Design review of an antibody Fv against an Actinomycetes family I36 peptidase inhibitor

The target is a family I36 peptidase inhibitor from Actinomycetes: MRFKKIAAAGAVVAATLAGTVATSGSAQAAGHNGVCEVDEMCMYWGGNLTGSFHDYFYSTSDFGSDVFLSAGSGKGERVKNNSASAYNRWSLLGHVYYNENFSGPRDDVPAYSWINLVKAWNDNASFNWG

The starting Fv, numbered sequentially along each chain, is: VH: QVQLVQSGAEVKKPGSSVKVSCKASGYTFTDFAISWVRQAPGQGLEWIGGIVTAYGLPNYNAKFQGRVTITVDKSTTTAYMELSSLRSEDTAVYFCAREPGNPKSKEKGVWGQGTTVTVSS VL: DIQMTQSPSSLSASVGDRVTITCKASQSIYKKVAWYQQKPGKAPKFLIYAASYLQSGVPDRFSGSGSGTDFTLTISSLQPEDFATYFCQQFLDSPYTFGQGTKLEIK

Here is the predicted structure of the unmutated complex.
């Protein structure tokens, strides 16, 4: 079963919750796997969706020691303070922040869209949905 | 090592089309965007458009919208720029350029050698 | 469109001089500016990216600075091979416009 990050914000509760709750296998396969999948925010090393990326299913208060995962330039480098573009593959607005904990200047990434970072360009520390 | 090699000079009549190629080598093609820039004789630089190579997503200067098509072929690591309905004022040297991906990278931006396109009747 | 205005349009300087070329954007472009050098009959060459990041292989006498609307390219000690035309370009918003260029003559 897929866990939705905005359930507290009035997200649609699917009837498919009946019967099982399986958050480990499917949710992990959807995030942090080096594949920019549907329902993820993908943080790219290079501008214009170039180079390596790290895929995120959940809001992240601190990119911390996360590294770029996919093949390409920048793989193994830190995501934090080193990202140039973002691809939002989910139905909610995403926010990429200059500071940890969803604070400071931010870039908004519209649903099903991508941007080159401006305010958090190479100074990104967190992102959330919402 | 990193090279962008462009197709040869072209002489065209007004109303025709030109397609310029830009063959990239020495790097992972999808790691960097490609831009197209032109320079008319004695003039400055004019951005035509670019392409997100990984996804084939072009972006055009509105001045050229409807006349320009930018594409990539990942299998040959080649970018293309086609300009249609040529006019004499389209006479210029056309450059492709690989943009830097990340400003902290040692990977530098690179320009092709240029392709002279002459439009004359 | 974002206009990029370079100043001066041309200048003459002696070998060893400190040279400053400025570029003003018609709106804030944050640090989304690049600088290029072009010699006659040649393709442009990347010098500076993101306002201040020196490209690999560019001599360290070149530097860039600025944020917002006002940007500078500085050559700390001019060399004979530095005569060229210099361009700035914004890459915040399409079309990614260039400045008109600054022709630097060495005397």
């Amino acid at each position: 079963m897929r866990f939705k990050k905005i359930a507290a914000a009035g997200a649609v509760v699917a009837a498919t919750l009946a019967g099982t709750v399986a958050t480990s296998g499917s949710a992990q396969a959807a995030g942090h796997n080096g594949v920019c999948e549907v329902d993820e925010m993908c943080m790219y090393w290079g501008g214009n969706l170039t180079g390596s990326f790290h895929d995120y299913f959940y809001s992240t208060s601190d990119f911390g020691s996360d590294v770029f995962l996919s093949a390409g330039s920048g793989k193994g480098e830190r995501v934090k303070n080193n990202s140039a573009s973002a691809y939002n593959r989910w139905s909610l607005l995403g926010h990429v922040y200059y500071n940890e904990n969803f604070s400071g200047p931010r870039d908004d990434v519209p649903a099903y869209s991508w941007i080159n970072l401006v305010k958090a360009w190479n100074d990104n520390a967190s992102f959330n949905w919402g | 090592q990193v090279q962008l090699v462009q197709s040869g000079a072209e002489v065209k009549k007004p109303g025709s089309s030109v397609k310029v190629s830009c063959k990239a080598s020495g790097y992972t093609f999808t790691d960097f965007a490609i831009s197209w820039v032109r320079q008319a004789p004695g003039q400055g630089l004019e951005w035509i458009g670019g392409i997100v190579t990984a996804y084939g997503l072009p972006n055009y200067n509105a001045k050229f919208q409807g006349r320009v098509t930018i594409t990539v072929d990942k299998s040959t690591t080649t970018a293309y720029m086609e300009l249609s309905s040529l006019r004499s004022e389209d006479t210029a040297v056309y450059f492709c350029a690989r943009e830097p991906g990340n400003p902290k990278s040692k990977e530098k931006g690179v320009w092709g050698q240029g392709t002279t396109v002459t439009v004359s009747s | 469109d974002i206009q990029m205005t370079q100043s001066p349009s041309s200048l003459s300087a002696s070998v060893g001089d400190r040279v400053t070329i400025t570029c003003k954007a018609s709106q804030s472009i944050y640090k989304k500016v690049a600088w290029y050098q072009q010699k006659p009959g040649k393709a442009p060459k990347f010098l500076i990216y993101a306002a201040s990041y020196l490209q690999s292989g560019v001599p360290d006498r070149f530097s860039g600075s600025g944020s917002g609307t006002d940007f500078t390219l500085t050559i700390s000690s001019l060399q004979p091979e530095d005569f060229a035309t210099y361009f700035c370009q914004q890459f915040l918003d399409s079309p990614y416009t260039f400045g008109q260029g600054t022709k630097l003559e060495i005397k």

All structures and binding outcomes here are computational predictions, and none has been measured.

Step 1 makes the substitution heavy Y55F in the starting design, which serves as the reference. This CDR-H2 tyrosine hydrogen-bonds to target Y44 and rests against target L49 and Y87. The variant's predicted affinity seems about the same as that of the reference, which stays in place. The phenylalanine keeps only the L49 contact, while heavy A33 lets go of target N48 and heavy V52 of target W114. Since these losses cost so little, the tyrosine hydroxyl is probably dispensable in this setting.

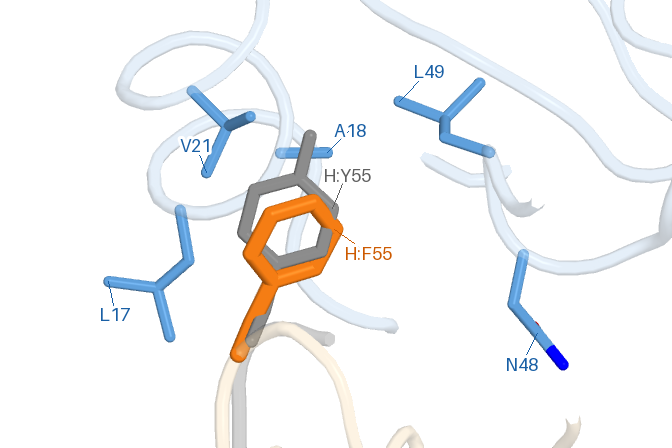
Heavy Y55F near target L17, A18, V21, N48 and L49, with the old binder laid onto the new pose, the old side chain gray, the new one orange and the target's residues blue. Each close-up shows one of several predicted models, with close polar atoms joined by dashes; a bond that most other predictions lack is treated as absent in the text.

Step 2 is light F91E, in CDR-L3, where the phenylalanine lies against target W121. The predicted consequence is greatly weakened binding, and the reference is unchanged. The variant cannot be placed on the target reliably, so its contacts are unknown. A likely explanation is that a charged carboxylate is costly to bury and makes a poor partner for the face of a tryptophan.

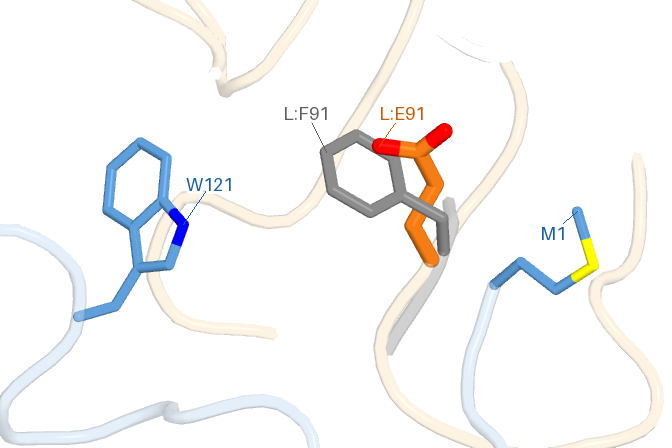
Light F91E with target M1 and W121.

Step 3 is heavy V52S+Y55W. In the reference, the valine touches target N48 and W114, and the tyrosine meets target Y44, L49 and Y87. Taken together, the two substitutions appear to favor binding in the model, and the variant becomes the reference. Heavy S52 gives up W114 but stays against N48 and adds a hydrogen bond to its backbone. Heavy W55 retains the tyrosine's partners, including the bond to Y44, and extends to target C36. Elsewhere, light K32 loses its contact with target V118. A small polar residue plausibly suits the target loop around N48, while the indole offers both a broader surface and a hydrogen-bond donor. This step cannot divide the credit between them.

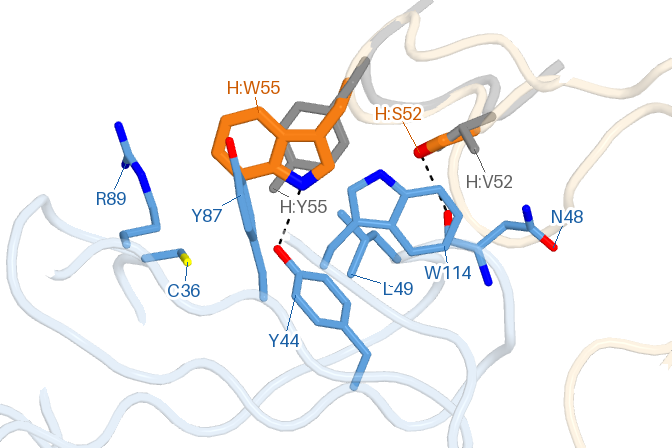
Heavy V52S+Y55W with target C36, Y44, N48, L49, Y87, R89 and W114.

Step 4 is light D93N, at a CDR-L3 aspartate with no lasting contact with the target. The calculations indicate that it favors complex formation, and it is carried forward alongside heavy V52S+Y55W. The asparagine makes no consistent contact either, so contacts do not explain the gain. Removing a negative charge could alter the loop's shape or its electrostatics, but that is conjecture.

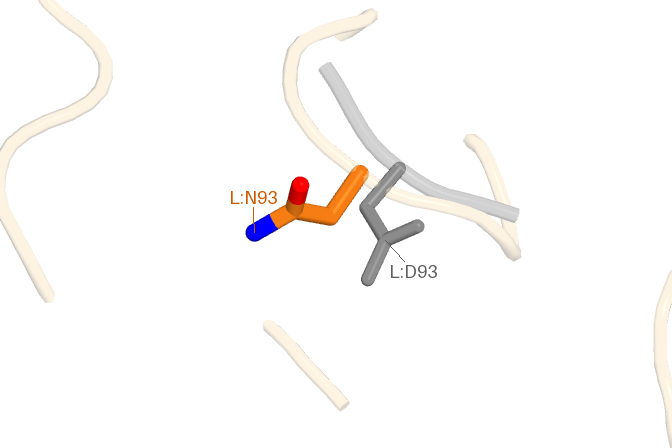
Light D93N, with no target residue close enough to be drawn.

Step 5 is light F91A, which reduces the ring beside target W121 to a methyl group. The variant's predicted affinity is far lower than that of the reference, and it is set aside. No dependable bound arrangement emerges. Because alanine carries no charge, the simplest reading of both this result and the glutamate one is that W121 needs the large hydrophobic surface that phenylalanine supplies.

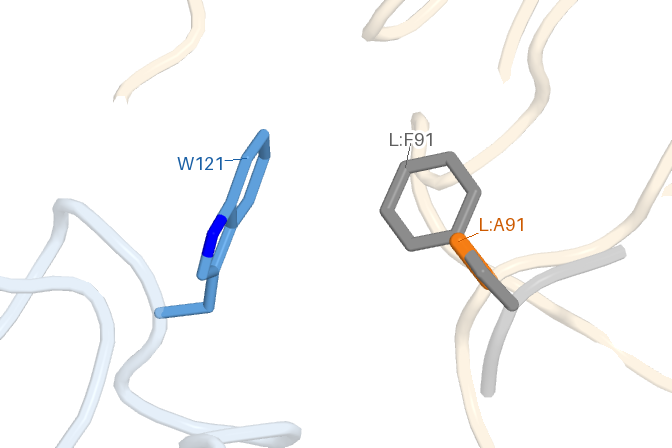
Light F91A with target W121.

Step 6 is heavy I51F + light L92K. The isoleucine, in CDR-H2, has no regular partner on the target, and the leucine, in CDR-L3, leans on target V118. The computed consequence is weakened binding, so neither substitution is kept. Heavy F51 still makes no lasting contact, and light K92 still reaches V118. The cost could come from a charge beside a hydrophobic residue or from extra bulk within CDR-H2, but the contacts do not settle which.

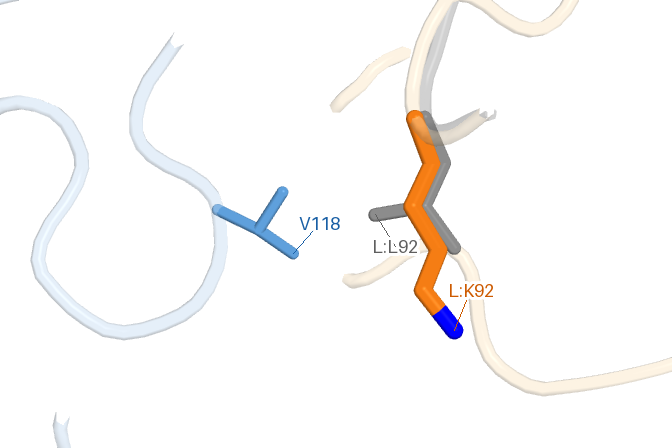
Light L92K with target V118.

Step 7 is heavy S52L, replacing the serine that sits against target N48 and bonds to its backbone. Taken on its own, it is predicted to disfavor binding strongly, and the serine stays. Leucine still touches N48, but its side chain cannot form the hydrogen bond. Contacts also disappear between heavy D31 and target G72, heavy A33 and target N48, and heavy W55 and target C36. New interactions of heavy K104 with target N81 and N122 do not make up the difference. The spread of these changes suggests that leucine is too bulky here and shifts how the heavy chain sits.

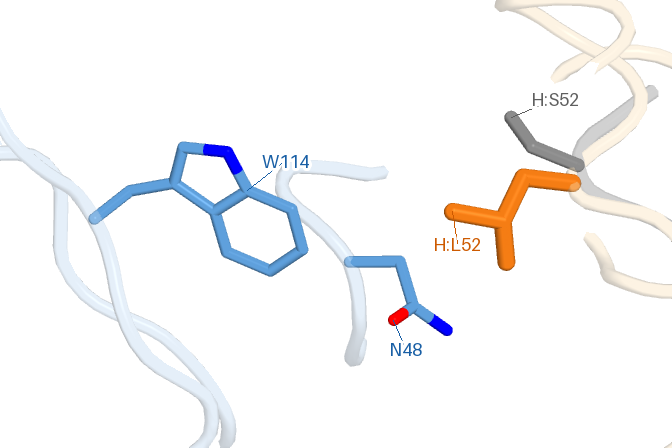
Heavy S52L with target N48 and W114, the old binder laid onto the new pose.

Step 8 is heavy S52M + light Y49H. It changes the same serine at target N48, along with a framework tyrosine that only grazes target W121. The calculations indicate that the pair disfavors complex formation, and the reference stands. Heavy M52 touches target N48 and W114 without the backbone bond, and light H49 settles against W121. Heavy D31, A33 and W55 lose the same contacts as with leucine. That repetition hints at crowding at heavy position 52, although the histidine's share cannot be separated.

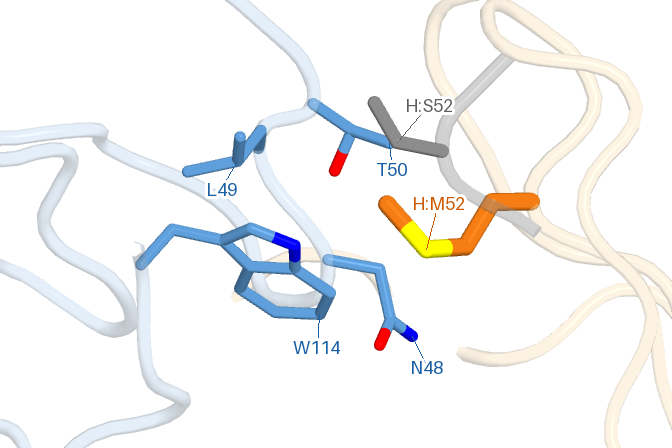
Heavy S52M with target N48, L49, T50 and W114.

Step 9 is heavy A33Y, at a CDR-H1 alanine that also touches target N48. The variant's modelled affinity is lower than that of the reference, so the alanine is retained. Tyrosine keeps the N48 contact and light K32 regains target V118, but neighboring heavy F32 parts from target W45. The large ring finds no additional partner and probably disturbs the seating of CDR-H1.

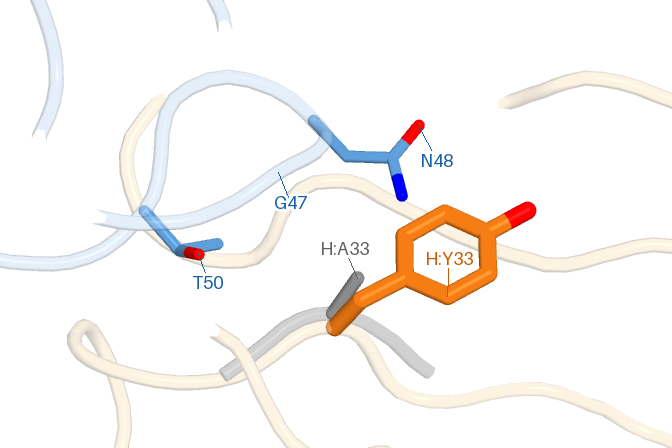
Heavy A33Y with target G47, N48 and T50.

Step 10 is light L92A, shortening the leucine that rests on target V118. The predicted consequence is greatly strengthened binding, and this variant becomes the reference. The alanine only brushes V118, and the added contacts appear on the other chain. Heavy T30 forms a backbone-to-backbone hydrogen bond with target G51, while heavy N59 bonds to target N48 and lies against target W114. One interpretation is that a long side chain at light position 92, whether leucine or the earlier lysine, props the Fv away from a better fit. A residue can touch the target and still be a hindrance.

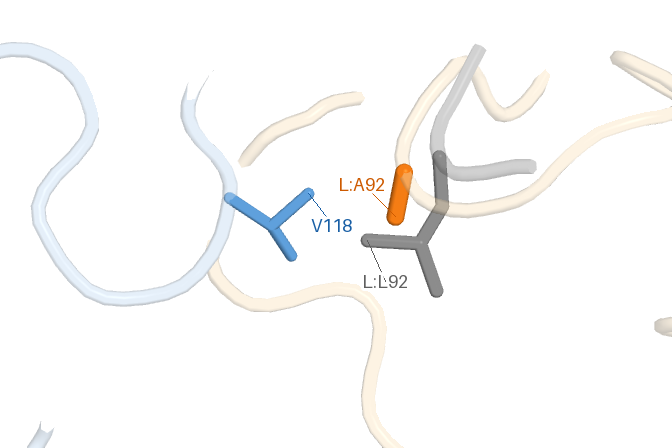
Light L92A with target V118.

Step 11 is heavy F32T, at the CDR-H1 phenylalanine that lies against target W45. In isolation, it appears to disfavor binding in the model and is not adopted. Threonine has only a glancing contact with target T50, and heavy K104 loses its bond to the backbone of target N81. The short side chain presumably cannot cover W45 as the aromatic ring does.

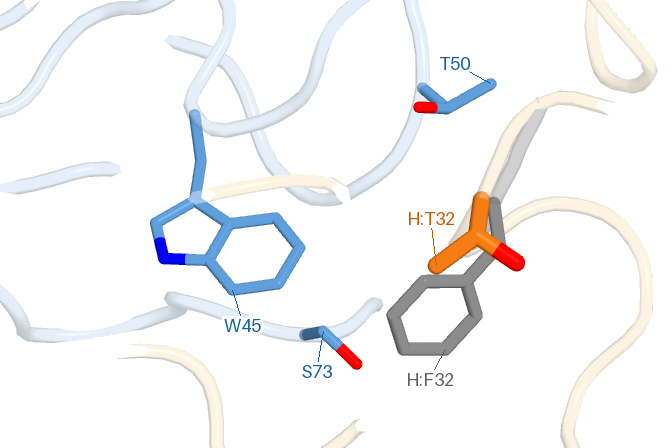
Heavy F32T with target W45, T50 and S73.

Step 12 is heavy A33L+T53N. The alanine touches target N48, and the CDR-H2 threonine skims target T50. The calculations indicate that the pair strongly disfavors complex formation, leaving the reference as it is. Heavy L33 contacts target G47 and N48, heavy N53 remains marginal at T50, and light K32 picks up target V118. However, the main-chain hydrogen bonds from heavy T30 to target G51 and from heavy G101 to target G47 are lost. Bulk at heavy position 33 may wedge the backbones apart, which would agree with the tyrosine result, but heavy T53N may also contribute.

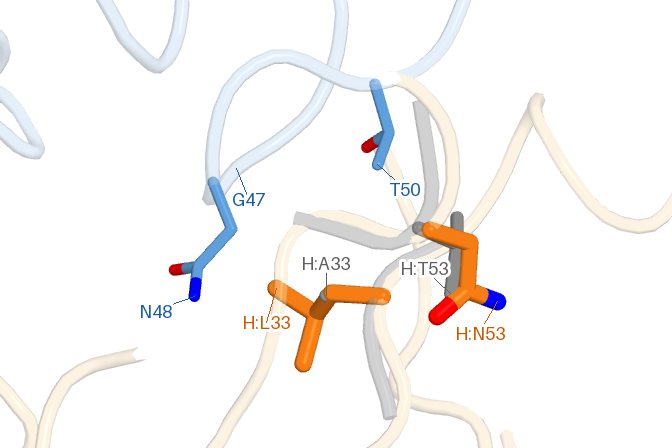
Heavy A33L+T53N with target G47, N48 and T50.

Step 13 tries heavy S52L in the reference that now carries light L92A. Here the serine touches target N48 and bonds to the backbone of both target N48 and L49. The variant's computed affinity is far lower than that of the reference, and it is discarded. This time no reliable complex is obtained. Added bulk and the missing hydroxyl remain the likely causes, and the light-chain change does not seem to make room for leucine.

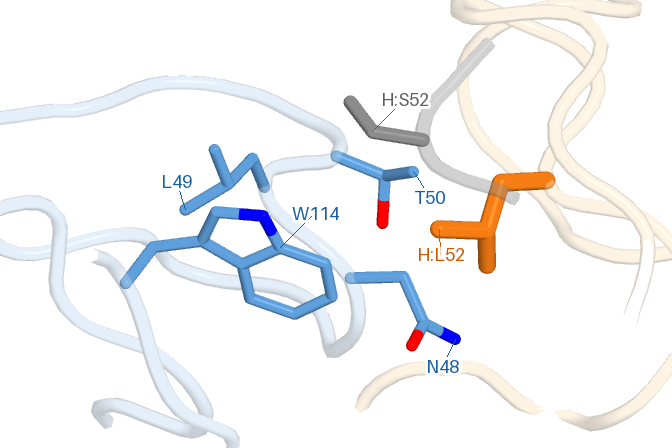
Heavy S52L with target N48, L49, T50 and W114.

Step 14 is heavy S52H, putting a polar ring in place of the serine bonded to target N48 and L49. The expected consequence is greatly weakened binding, so serine is kept. The modelled placement is too uncertain for contacts to be read. Histidine can form hydrogen bonds, so polarity alone seems insufficient, and the side chain probably has to be small as well.

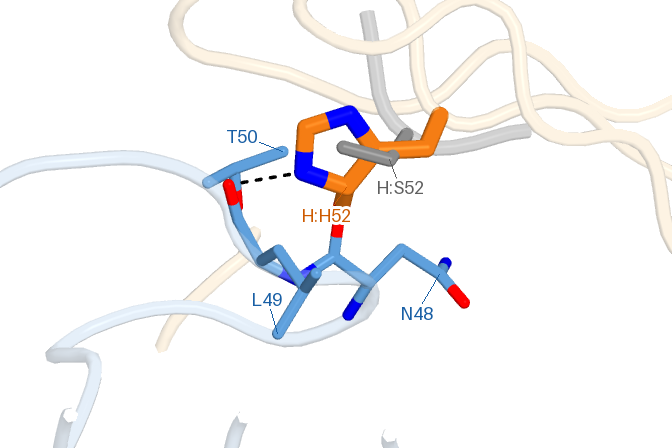
Heavy S52H with target N48, L49 and T50.

Step 15 is heavy S105G, removing a CDR-H3 side chain that rests on target W45. Taken on its own, it appears roughly neutral for predicted binding, and the reference does not change. Glycine keeps only a faint contact with W45. The serine's contribution is therefore probably minor, unlike that of heavy F32 at the same tryptophan.

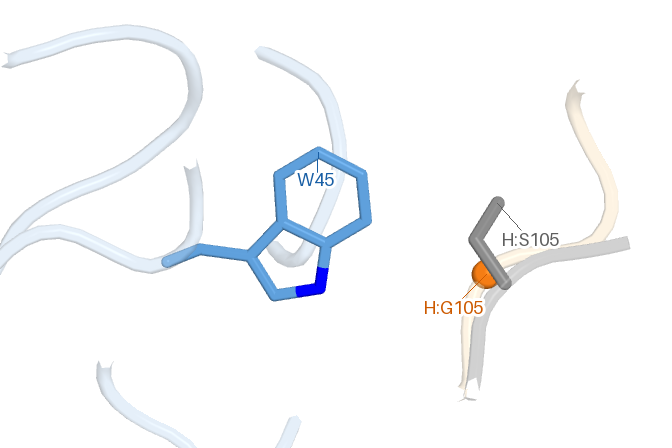
Heavy S105G with target W45.

Step 16 is heavy W55Y, restoring the starting residue. In the reference, the tryptophan bonds to target Y44 and spreads over target C36, L49, Y87 and R89. The calculations indicate that the reversion disfavors complex formation, and tryptophan stays. Tyrosine bonds to and touches Y44 and keeps L49 and Y87, but it misses C36 and R89, and heavy L57 loses its contact with target Y87. This isolates a benefit of tryptophan in the present background. Since tyrosine and phenylalanine perform alike in step 1, the breadth of the ring probably matters more than the hydrogen bond.

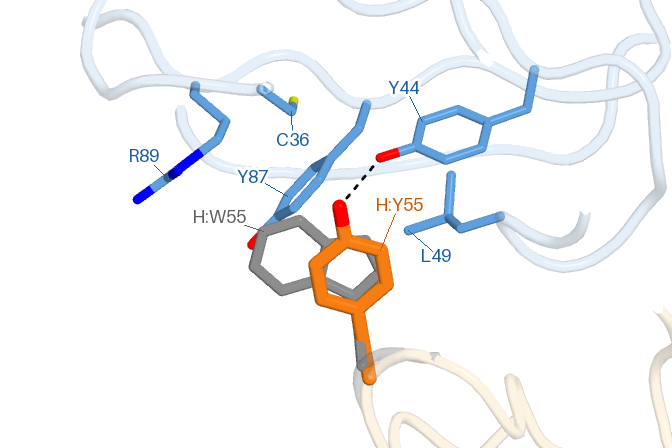
Heavy W55Y with target C36, Y44, L49, Y87 and R89.

The best design overall carries heavy V52S+Y55W and light L92A+D93N. It is predicted to bind far better than the starting Fv, and its interface is modelled with confidence. Its sequence is: VH: QVQLVQSGAEVKKPGSSVKVSCKASGYTFTDFAISWVRQAPGQGLEWIGGISTAWGLPNYNAKFQGRVTITVDKSTTTAYMELSSLRSEDTAVYFCAREPGNPKSKEKGVWGQGTTVTVSS VL: DIQMTQSPSSLSASVGDRVTITCKASQSIYKKVAWYQQKPGKAPKFLIYAASYLQSGVPDRFSGSGSGTDFTLTISSLQPEDFATYFCQQFANSPYTFGQGTKLEIK

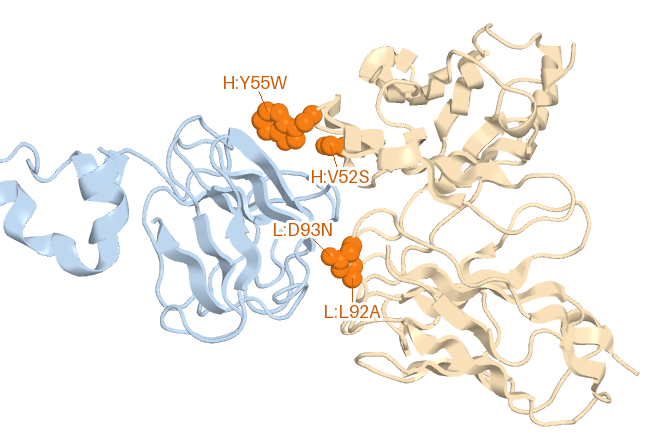
The whole final complex, with the target pale blue, the binder pale orange and the side chains that differ from the start shown as orange spheres.

The predictions favor a binder that lies close along the target loop from W45 to G51. Heavy T30 and G101 bond backbone to backbone with target G51 and G47, and heavy N59 bonds to target N48. That closeness appears to call for small side chains beside N48: alanine at heavy 33, and serine at heavy 52, where a hydroxyl can reach the target backbone. Every variant that enlarges either of these residues has weaker predicted binding, although some also carry a second substitution. Light 92 likewise does best as alanine, even at the expense of contact with target V118. Asparagine is preferred to aspartate at light 93, for reasons the contacts do not reveal.

Around these small residues, the predictions favor aromatic ones: tryptophan at heavy 55 for the target patch of C36, Y44, L49, Y87 and R89, phenylalanine at heavy 32 for target W45, and phenylalanine at light 91 for target W121. Shrinking any of these is disfavored, with alanine or glutamate at light 91 especially costly, whereas heavy 105 tolerates glycine. The modelled interface also includes hydrogen bonds from heavy D31 to target T50 and S73 and from heavy N102 to target W45, N82 and N122, with heavy P103 and light K32 flanking target W121. Those positions are untested and are reasonable to preserve. Above all, the predictions argue against adding bulk beside target N48 or removing the aromatic partner of target W121.